The surface covered by the binder is mostly helical and largely nonpolar, with a smaller patch of strand residues beside it and charged side chains around the edges. It belongs to the DUF3310 domain-containing protein from Bacillota, and the binder is a 64-residue minibinder. Every structure and every binding result described here was computed; none was measured.

Target sequence: MSIKDLSVGERIVFRDASNIDQYSEVQQVYCDENQKYYAYVKLTDGRVAMINENTDFISLPKSTSKEVEKTLDEKVNHPSHYTYGDIEIIDFIEQVTKDYKPELAFAIGNAIKYISRANRKNGKEDLDKARWYLNRVFEKWES

Starting binder sequence: QRYVMRRMTFKELLEYLLEILERIIDTGISEEAQERALTAIPSYAENVRETGNIDDADVLVPEQ

This is the structural model for those sequences.
């Protein structure tokens, strides 16, 4: 099985540099200009590792993936593979803030939103807004 | 740049995000702040999705 055939969310076992089998989940697949494929995978201990065409790995039963499978070029070469889509960001925000007071949840949500948007070339302006909302979070933090 | 996993609570994640924004924006290196934040947030979120634990998670951060 080749790295180019992996999908985001696919579970694999690979043998690391210490010859230890590692259970992991594919987070991103990319291809360099020499058509060499690489993948970033998340280990069970939370570390992220990179695997390449020389890595011994096998695929396990597939984890659920919420992103639609696109063309290989879109999956491999699109810079946003490290970022969440808007729907996943919203779900994450709702999940982690569900028990917070509304004003705190709102400030947290906006901070994360502006950080995530900054990756779309509105960098410093969005990060300034995120900083403002983070300061507001800690002004309102109960403790 | 090498990254490692570091255990954080959600509050510690927010503190980390504020720290990098405060330090890096003031130095004019906003793209580095963005990259660090855009690595940390997805790694926390993926760990929460995998474990179901919203209170803490392993986060990708730059190795010191």
């Amino acid at each position: 099985m080749s790295i180019k055939d992996l999908s985001v969310g696919e579970r694999i076992v690979f043998r690391d540099a210490s010859n230890i089998d590692q259970y992991s989940e594919v987070q991103q697949v990319y291809c360099d200009e020499n058509q060499k494929y690489y993948a970033y995978v998340k280990l069970t201990d939370g570390r992220v590792a990179m695997i390449n065409e020389n890595t011994d790995f096998i695929s396990l039963p597939k984890s659920t993936s919420k992103e639609v499978e696109k063309t290989l070029d879109e999956k491999v070469n699109h810079p946003s593979h490290y970022t969440y889509g808007d729907i996943e960001i919203i779900d994450f925000i709702e999940q982690v803030t569900k028990d917070y007071k509304p004003e705190l949840a709102f400030a947290i949500g906006n901070a994360i939103k502006y950080i995530s948007r900054a990756n779309r070339k509105n960098g410093k302006e969005d990060l300034d807004k995120a900083r403002w909302y983070l300061n507001r979070v800690f002004e309102k933090w109960e403790s | 740049q090498r990254y490692v996993m570091r255990r954080m609570t959600f509050k510690e994640l927010l503190e980390y995000l504020l720290e990098i924004l405060e330090r890096i924006i003031d130095t004019g290196i906003s793209e580095e702040a963005q990259e660090r934040a855009l690595t940390a947030i997805p790694s926390y979120a993926e760990n929460v999705r995998e474990t179901g634990n919203i209170d803490d998670a392993d986060v990708l951060v730059p190795e010191q």

On the target, Phe92, Val96, Ile108, Ile112, Ile115, Leu127, Leu134, Phe138 and Trp141 supplied most of the nonpolar helical surface, while Tyr30, Tyr40, Val48 and Met50 lay in the strand patch. In the starting design, the binder's first helix placed Phe10, Leu14, Leu17, Leu18 and Leu21 against the helices. Its second helix added Gln34, Leu38, Ile41 and Tyr44, and Ile54 followed in a loop. Each round made two swaps in the template, meaning the best design so far, and a variant became the template only if it was predicted to bind better.

### Round 1: Lys11 to Tyr and Asp26 to Gln

With Lys11 to Tyr and Asp26 to Gln, the binder was predicted to bind much worse, and the template was kept. Lys11, in the first helix, had rested against the target's Phe138 and Trp141, whereas Asp26, in the loop after it, had no steady contact. The model did not settle on a reliable pose for the variant, so its new contacts cannot be read. Loss of the long, charged lysine chain may have contributed.

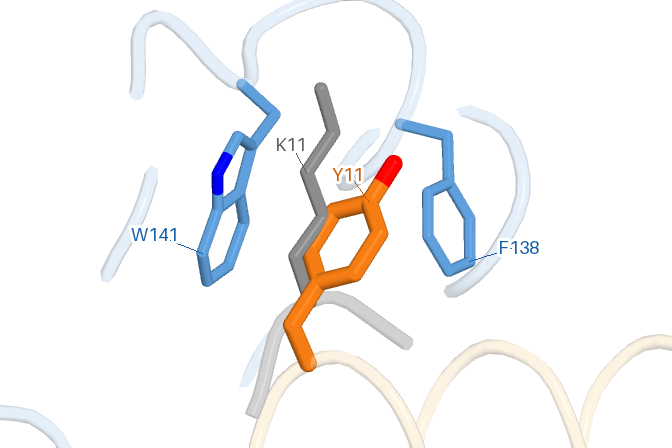
Lys11 to Tyr beside target residues Phe138 and Trp141, with the old side chain in gray, the new one in orange and the target's residues in blue. Throughout, dashed lines are the polar contacts of just the one model drawn; the text counts only contacts that most of the models share.

### Round 2: Gln34 to Asp and Pro42 to Ile

Predicted binding was much weaker with Gln34 to Asp and Pro42 to Ile, so the template did not change. Both positions are in the second helix. Gln34's side chain had hydrogen-bonded to the backbone of the target's Ala118 and also to Asn119; Asp34 kept only packing against Leu127. Ile42 still touched Tyr84 and added Tyr40. The pose moved, and Leu38 lost Ile115 and Asn119. Aspartate's shorter side chain probably could not replace glutamine's contacts.

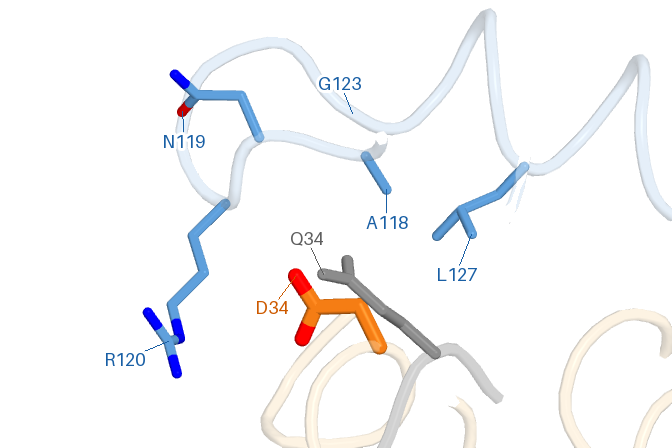
Gln34 to Asp, with target residues Ala118, Asn119, Arg120, Gly123 and Leu127.

### Round 3: Ser30 to Leu and Glu46 to Gln

Ser30 to Leu and Glu46 to Gln together gave stronger predicted binding, and this variant became the template. Ser30, near the start of the second helix, had made only slight contact with the target's Leu127; Leu30 packed against Lys124. Glu46, further along that helix, had been at the margin of Tyr84, and Gln46 held no steady contact. Leucine's larger nonpolar surface may have helped by covering the carbon chain of Lys124, but the pose also shifted and the two swaps were not separated.

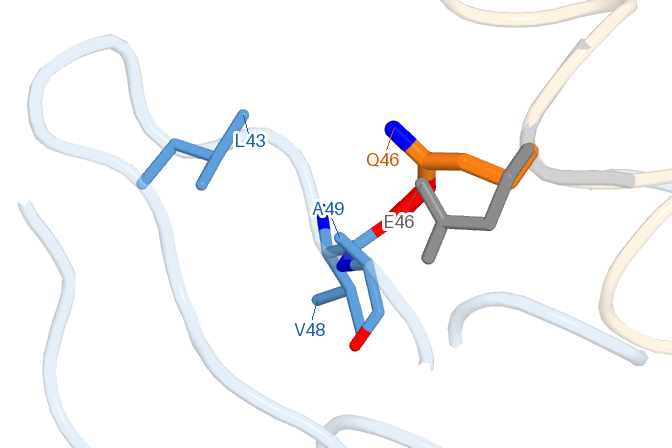
Glu46 to Gln, with the old binder laid onto the new pose and target residues Leu43, Val48 and Ala49 drawn.

### Round 4: Leu30 to Ser and Gln34 to Ala

Leu30 to Ser and Gln34 to Ala produced a variant predicted to bind worse, leaving the template in place. Ser30 lost the packing on the target's Lys124. Ala34 lost both the side-chain hydrogen bond to the backbone of Ala118 and the packing on Leu127. Alanine is too small and nonpolar to stand in for glutamine, a likely part of the cost, although the pose moved as well.

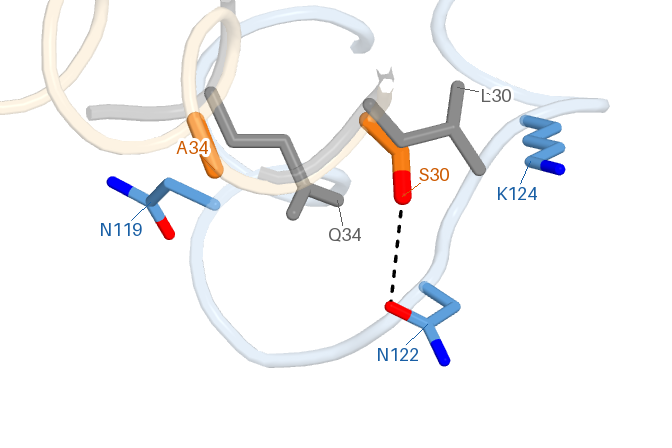
Gln34 to Ala and Leu30 to Ser, with the old binder laid onto the new pose near target residues Asn119, Asn122 and Lys124.

### Round 5: Arg2 to Asn and Leu38 to Gln

Arg2 to Asn and Leu38 to Gln left predicted binding about the same, and the template stood. In the second helix, Leu38 had packed on the target's Ile115 and Ser116. Gln38 kept Ile115 and added side-chain hydrogen bonds to the backbone of Ile115 and Ala118. Asn2, in the loop at the start of the chain, only grazed Gln28. With the shifted pose, Phe10 gained Ile112, Gln46 gained Met50 and Leu60 gained Tyr30. The contacts do not show why these gains brought no predicted benefit.

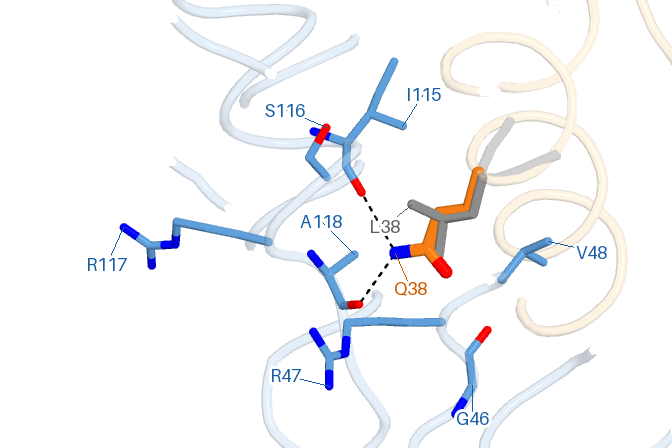
Leu38 to Gln, with the old binder laid onto the new pose and target residues Gly46, Arg47, Val48, Ile115, Ser116, Arg117 and Ala118 drawn.

### Round 6: Phe10 to Tyr and Leu30 to Met

The variant with Phe10 to Tyr and Leu30 to Met was predicted to bind much worse, and the template remained. Phe10, in the first helix, had packed among the target's Phe92, Val96, Tyr100 and Ile108, while Leu30 had covered Lys124. No dependable pose came back for the variant. Tyrosine's added hydroxyl may suit that mostly nonpolar setting poorly, though Met30 could share the blame.

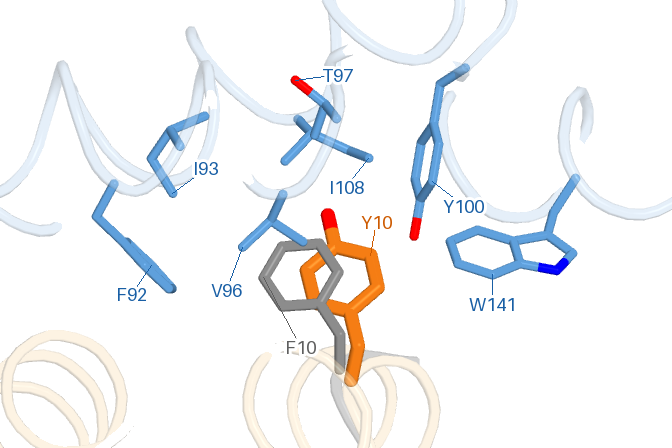
Phe10 to Tyr laid onto the earlier design's pose, near target residues Phe92, Ile93, Val96, Thr97, Tyr100, Ile108 and Trp141.

### Round 7: Lys11 to Gln and Leu14 to Val

For Lys11 to Gln with Leu14 to Val, predicted binding was much weaker, and the template was retained. These neighbors in the first helix had both touched the target's Phe138 and Trp141, with Leu14 also reaching Ile108 and Leu134. The variant's pose was too uncertain to interpret. Valine is smaller than leucine and glutamine lacks lysine's charge, so either change could plausibly have weakened the fit.

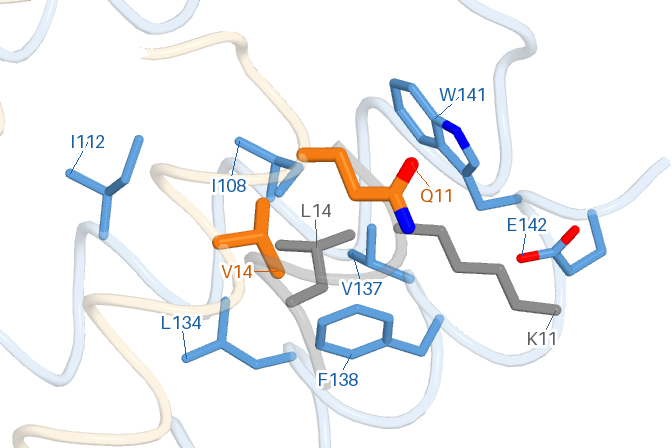
Leu14 to Val and Lys11 to Gln, with target residues Ile108, Ile112, Leu134, Val137, Phe138, Trp141 and Glu142.

### Round 8: Ala37 to Gln and Tyr44 to Ile

Ala37 to Gln and Tyr44 to Ile were predicted to make binding much worse; the template carried forward. In the second helix, Ala37 had sat at the fringe of the target's Ile115, and Tyr44 had packed against Phe92. The model offered no trustworthy placement of the variant. Isoleucine cannot provide an aromatic face to Phe92, a possible reason for the loss, but the larger, polar Gln37 was introduced at the same time.

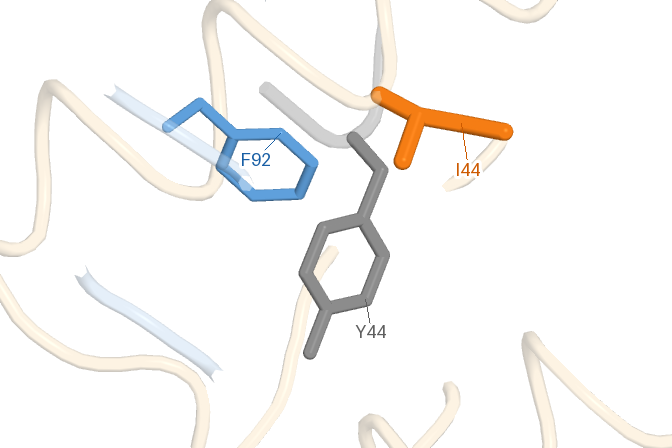
Tyr44 to Ile laid onto the earlier design's pose, beside target residue Phe92.

### Round 9: Leu38 to Gln and Pro42 to Gln

Leu38 to Gln and Pro42 to Gln yielded a variant predicted to bind better, which became the new template. As in round 5, Gln38's side chain hydrogen-bonded to the backbone of the target's Ile115 and Ala118 while still packing on Ile115. Pro42, one turn further along the second helix, had touched Tyr40; Gln42 had no steady contact. The pose shifted: Phe10 exchanged Phe92 for Ile112, Leu30 gained Gly123 and Ile25 lost Arg131. Gln38's polar side chain plausibly helped by meeting exposed backbone, but round 5 had shown no gain from it alongside a different partner.

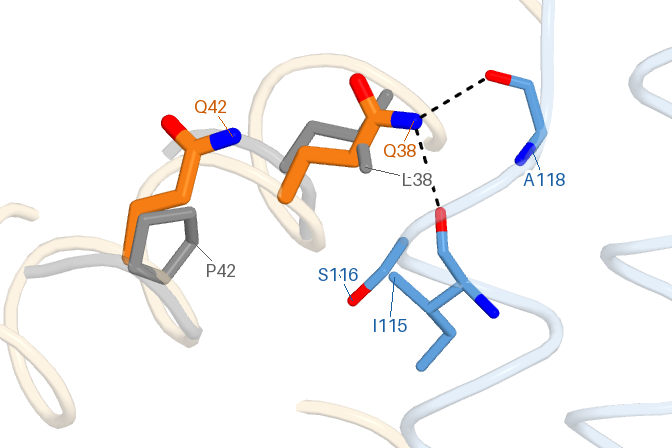
Leu38 to Gln and Pro42 to Gln, with the old binder laid onto the new pose near target residues Ile115, Ser116 and Ala118.

### Round 10: Val4 to Glu and Ile25 to Thr

With Val4 to Glu and Ile25 to Thr, predicted binding was essentially unchanged, and the template stayed. Val4, in the binder's first strand, had only brushed the target's Cys31 and Asp32; Glu4 held nothing steadily. Thr25, at the end of the first helix, lost Ile25's packing on Leu127. Elsewhere, Leu21's backbone gained a hydrogen bond to Arg131, Glu31 a salt bridge with Arg120, and Gln42's side chain a hydrogen bond to the backbone of Val48, while Arg49 lost its salt bridge with Glu88. These polar gains may have offset the lost packing.

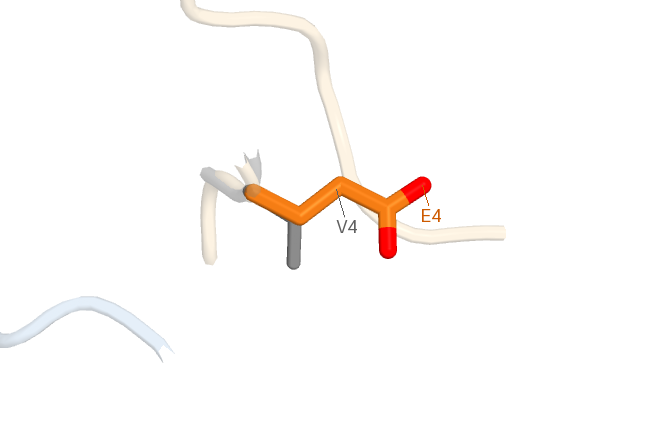
Val4 to Glu, with the old binder laid onto the new pose and no target residue close enough to be drawn.

### Round 11: Leu21 to Glu and Arg49 to Ser

Leu21 to Glu and Arg49 to Ser led to much weaker predicted binding, so the template was unchanged. Leu21, in the first helix, had packed against the target's Ile115, Leu127, Ala130 and Arg131. Arg49, at the end of the second, had formed a salt bridge with Glu88. The variant had no pose firm enough to compare. Placing a charged glutamate among nonpolar neighbors was probably costly, even with Arg131 nearby, but losing Arg49 may also have mattered.

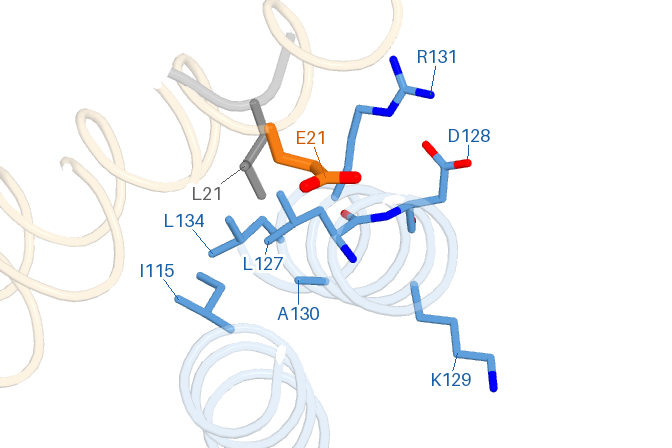
Leu21 to Glu laid onto the earlier design's pose, near target residues Ile115, Leu127, Asp128, Lys129, Ala130, Arg131 and Leu134.

### Round 12: Leu30 to Lys and Val48 to Ala

Leu30 to Lys and Val48 to Ala made a binder predicted to bind much worse, and the template held. Leu30 had packed on the target's Gly123, Lys124 and Leu127, and Val48, late in the second helix, on Phe92. Neither replacement kept a steady contact. The pose moved, costing Leu14 its contact with Trp141, Gln34 its packing on Ala118 and Ile41 its contact with Ile112. Repulsion between Lys30 and the target's Lys124 is one plausible contributor.

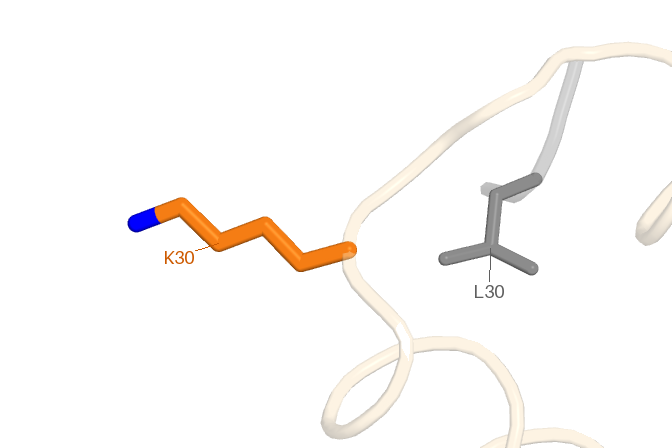
Leu30 to Lys, with the old binder laid onto the new pose and no target residue close enough to be drawn.

### Round 13: Glu15 to Met and Leu21 to Val

Predicted binding was weaker with Glu15 to Met and Leu21 to Val, and the template was not replaced. In the first helix, residue 15 packed on the target's Phe138 before and after. Val21 kept Ile115, Leu127 and Arg131 but lost Ala130, consistent with its smaller size. Ile25 gained Arg131, while Glu22 lost a hydrogen bond to Asn135, Leu30 lost Lys124 and Gln38 lost its bond to the backbone of Ala118.

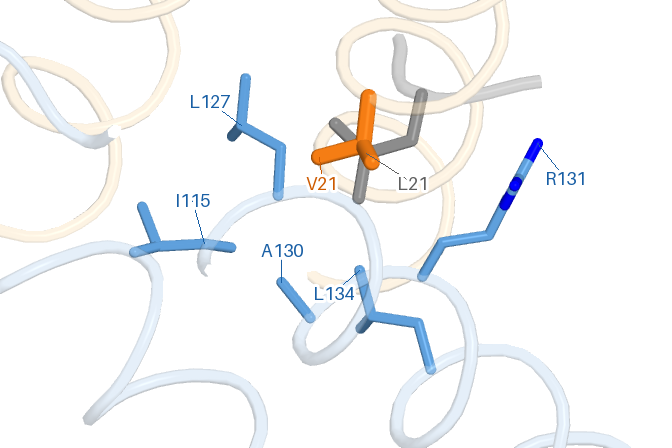
Leu21 to Val, with target residues Ile115, Leu127, Ala130, Arg131 and Leu134.

### Round 14: Ala37 to Asp and Ile54 to Val

Ala37 to Asp and Ile54 to Val were predicted to bind much worse as a pair, so the template continued. Ala37 had lain at the edge of the target's Ile115; Ile54, in the loop after the second helix, had packed on Gln95 and Val96. No pose was reliable enough to show what replaced those contacts. A charged side chain facing nonpolar Ile115 is a likely problem, with the smaller Val54 a possible second one.

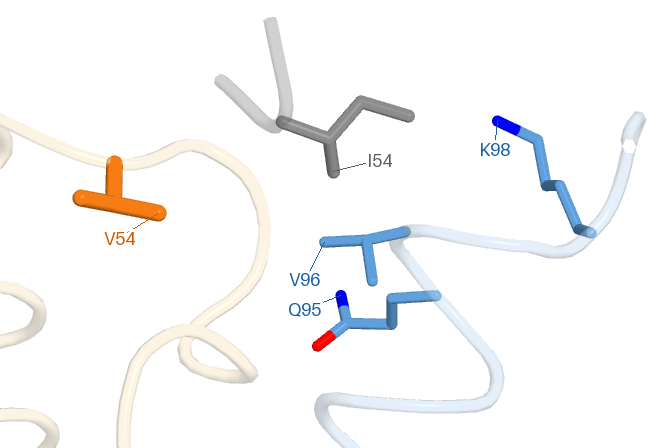
Ile54 to Val laid onto the earlier design's pose, near target residues Gln95, Val96 and Lys98.

### Round 15: Arg2 to Asp and Leu21 to Ile

The binder carrying Arg2 to Asp and Leu21 to Ile was predicted to bind worse, and the template persisted. Arg2 had barely met the target's Cys31, and Asp2 made no steady contact. Ile21 retained Ile115, Leu127 and Arg131 but lost Ala130. Leu18 gained Arg131, while Phe10 lost Ile112, Glu22 lost Asn135 and Gln38 lost its bond to the backbone of Ala118. Isoleucine's different branching may fit less well than leucine's.

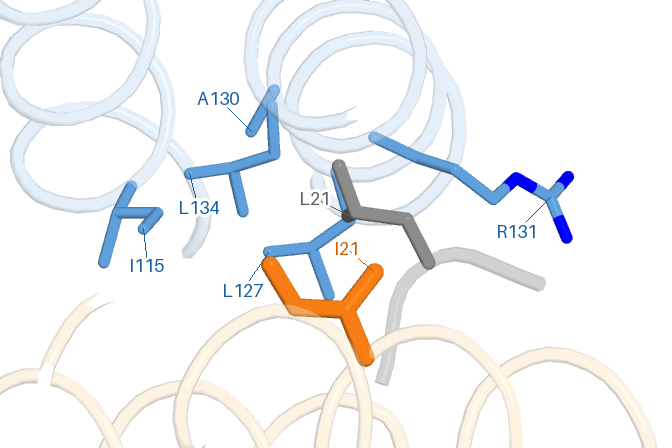
Leu21 to Ile, with target residues Ile115, Leu127, Ala130, Arg131 and Leu134.

### Round 16: Leu14 to Glu and Glu22 to Ile

Leu14 to Glu and Glu22 to Ile brought much weaker predicted binding; the template was kept. Leu14 had packed on the target's Ile108, Leu134, Phe138 and Trp141. Glu22, two turns later in the first helix, had paired with Arg131 through a salt bridge and hydrogen-bonded to Asn135. The variant's pose could not be trusted. The swaps put charge where the surface is nonpolar and removed it where the target offers a positive partner, which probably hurt on both counts.

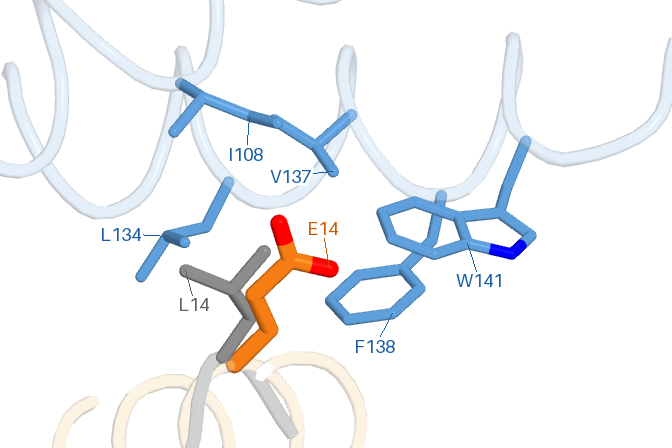
Leu14 to Glu laid onto the earlier design's pose, near target residues Ile108, Leu134, Val137, Phe138 and Trp141.

### Round 17: Val4 to Thr and Leu18 to Glu

With Val4 to Thr and Leu18 to Glu, the design was predicted to bind much worse, and the template survived. Leu18, in the first helix, had packed on the target's Leu134, Asn135 and Phe138; Glu18 kept only Phe138. Thr4 lost Val4's faint contacts with Cys31 and Asp32. The pose shifted, and Glu22 and Gln38 lost hydrogen bonds to Asn135 and to the backbone of Ala118. Glu18's lost packing on Leu134 and Asn135 probably contributed.

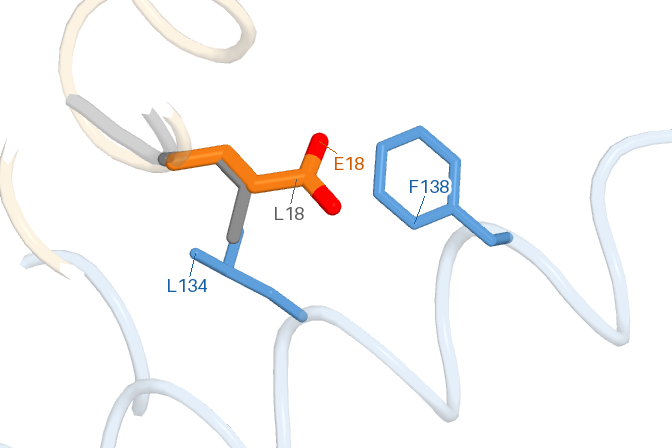
Leu18 to Glu, with the old binder laid onto the new pose near target residues Leu134 and Phe138.

### Round 18: Lys11 to Gly and Leu21 to Phe

Lys11 to Gly and Leu21 to Phe were predicted to bind worse together, and the template stayed put. Lys11 had packed on the target's Phe138 and Trp141 and formed a salt bridge with Glu142; Gly11, with no side chain, scarcely met Trp141. Phe21 gained Leu134 but lost Ala130. Leu17 also gained Leu134, whereas Leu14 lost it, and Glu22 lost Arg131 and Asn135. Phenylalanine's bulk may have disturbed this close packing, alongside the loss of lysine's contacts.

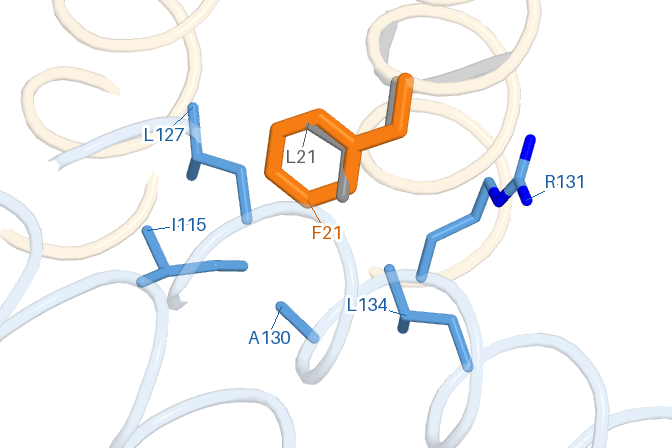
Leu21 to Phe, with the old binder laid onto the new pose near target residues Ile115, Leu127, Ala130, Arg131 and Leu134.

### Round 19: Leu18 to Arg and Ile25 to Leu

Leu18 to Arg and Ile25 to Leu resulted in stronger predicted binding, and the variant became the template. Arg18 kept the packing on the target's Leu134, Asn135 and Phe138, plausibly through the carbon portion of its long side chain. Leu25 kept Leu127 and added Asp128. The contacts changed little, so they only partly explain the gain, and the swaps were not tested apart.

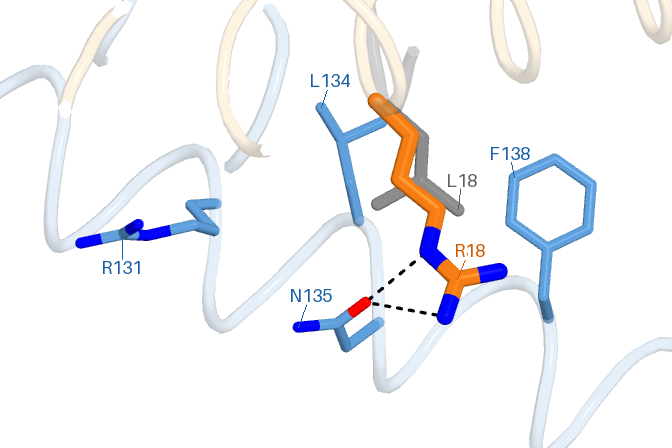
Leu18 to Arg, with target residues Arg131, Leu134, Asn135 and Phe138.

### Final design and what the target favors

The round 19 variant was the overall best, with predicted binding far stronger than the starting design's. It carried Leu18 to Arg, Ile25 to Leu, Ser30 to Leu, Leu38 to Gln, Pro42 to Gln and Glu46 to Gln.

Final binder sequence: QRYVMRRMTFKELLEYLREILERILDTGILEEAQERAQTAIQSYAQNVRETGNIDDADVLVPEQ

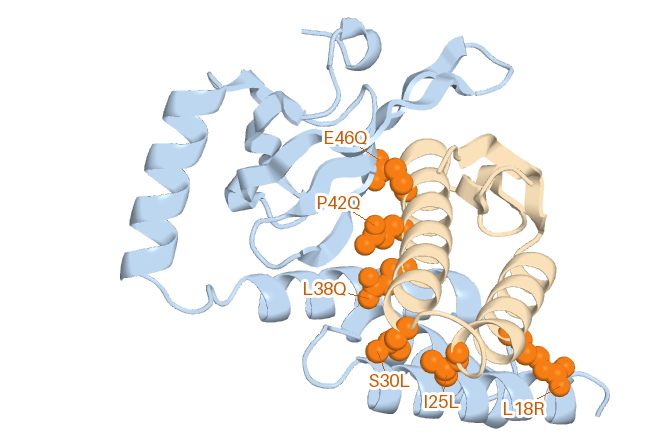
The whole final complex, with the target in pale blue, the binder in pale orange and the side chains that differ from the start shown as orange spheres.

The predictions favor a first helix with a well-fitted nonpolar face. Leucine at 21 has the broadest support: glutamate, valine, isoleucine and phenylalanine all appeared in weaker variants, though always with a second swap. Leucine at 14 and phenylalanine at 10 are also favored, against Ile108 and its nonpolar neighbors. Beside that face, the predictions favor lysine at 11, near Phe138, Trp141 and Glu142, and glutamate at 22, near Arg131 and Asn135. Position 18 appears to want a long side chain that keeps its packing on Leu134; arginine was in a stronger variant and glutamate in a much weaker one.

In the second helix, glutamine is favored at 34 and, less certainly, at 38, where its side chain can hydrogen-bond to target backbone around Ile115 and Ala118. Leucine at 30 is favored near Lys124, small alanine at 37 near Ile115, and tyrosine at 44 and valine at 48 against Phe92. Isoleucine at 54 suits the surface near Val96. Positions 2 and 4, at the edge, look less demanding, since one variant at each left predicted binding about even.

What to avoid, on these predictions, is negative charge at 14, 21 or 37, trimming or reshaping the leucines at 14 and 21, and shortening glutamine at 34. Because every round paired two swaps, these remain leanings for single positions, not isolated effects.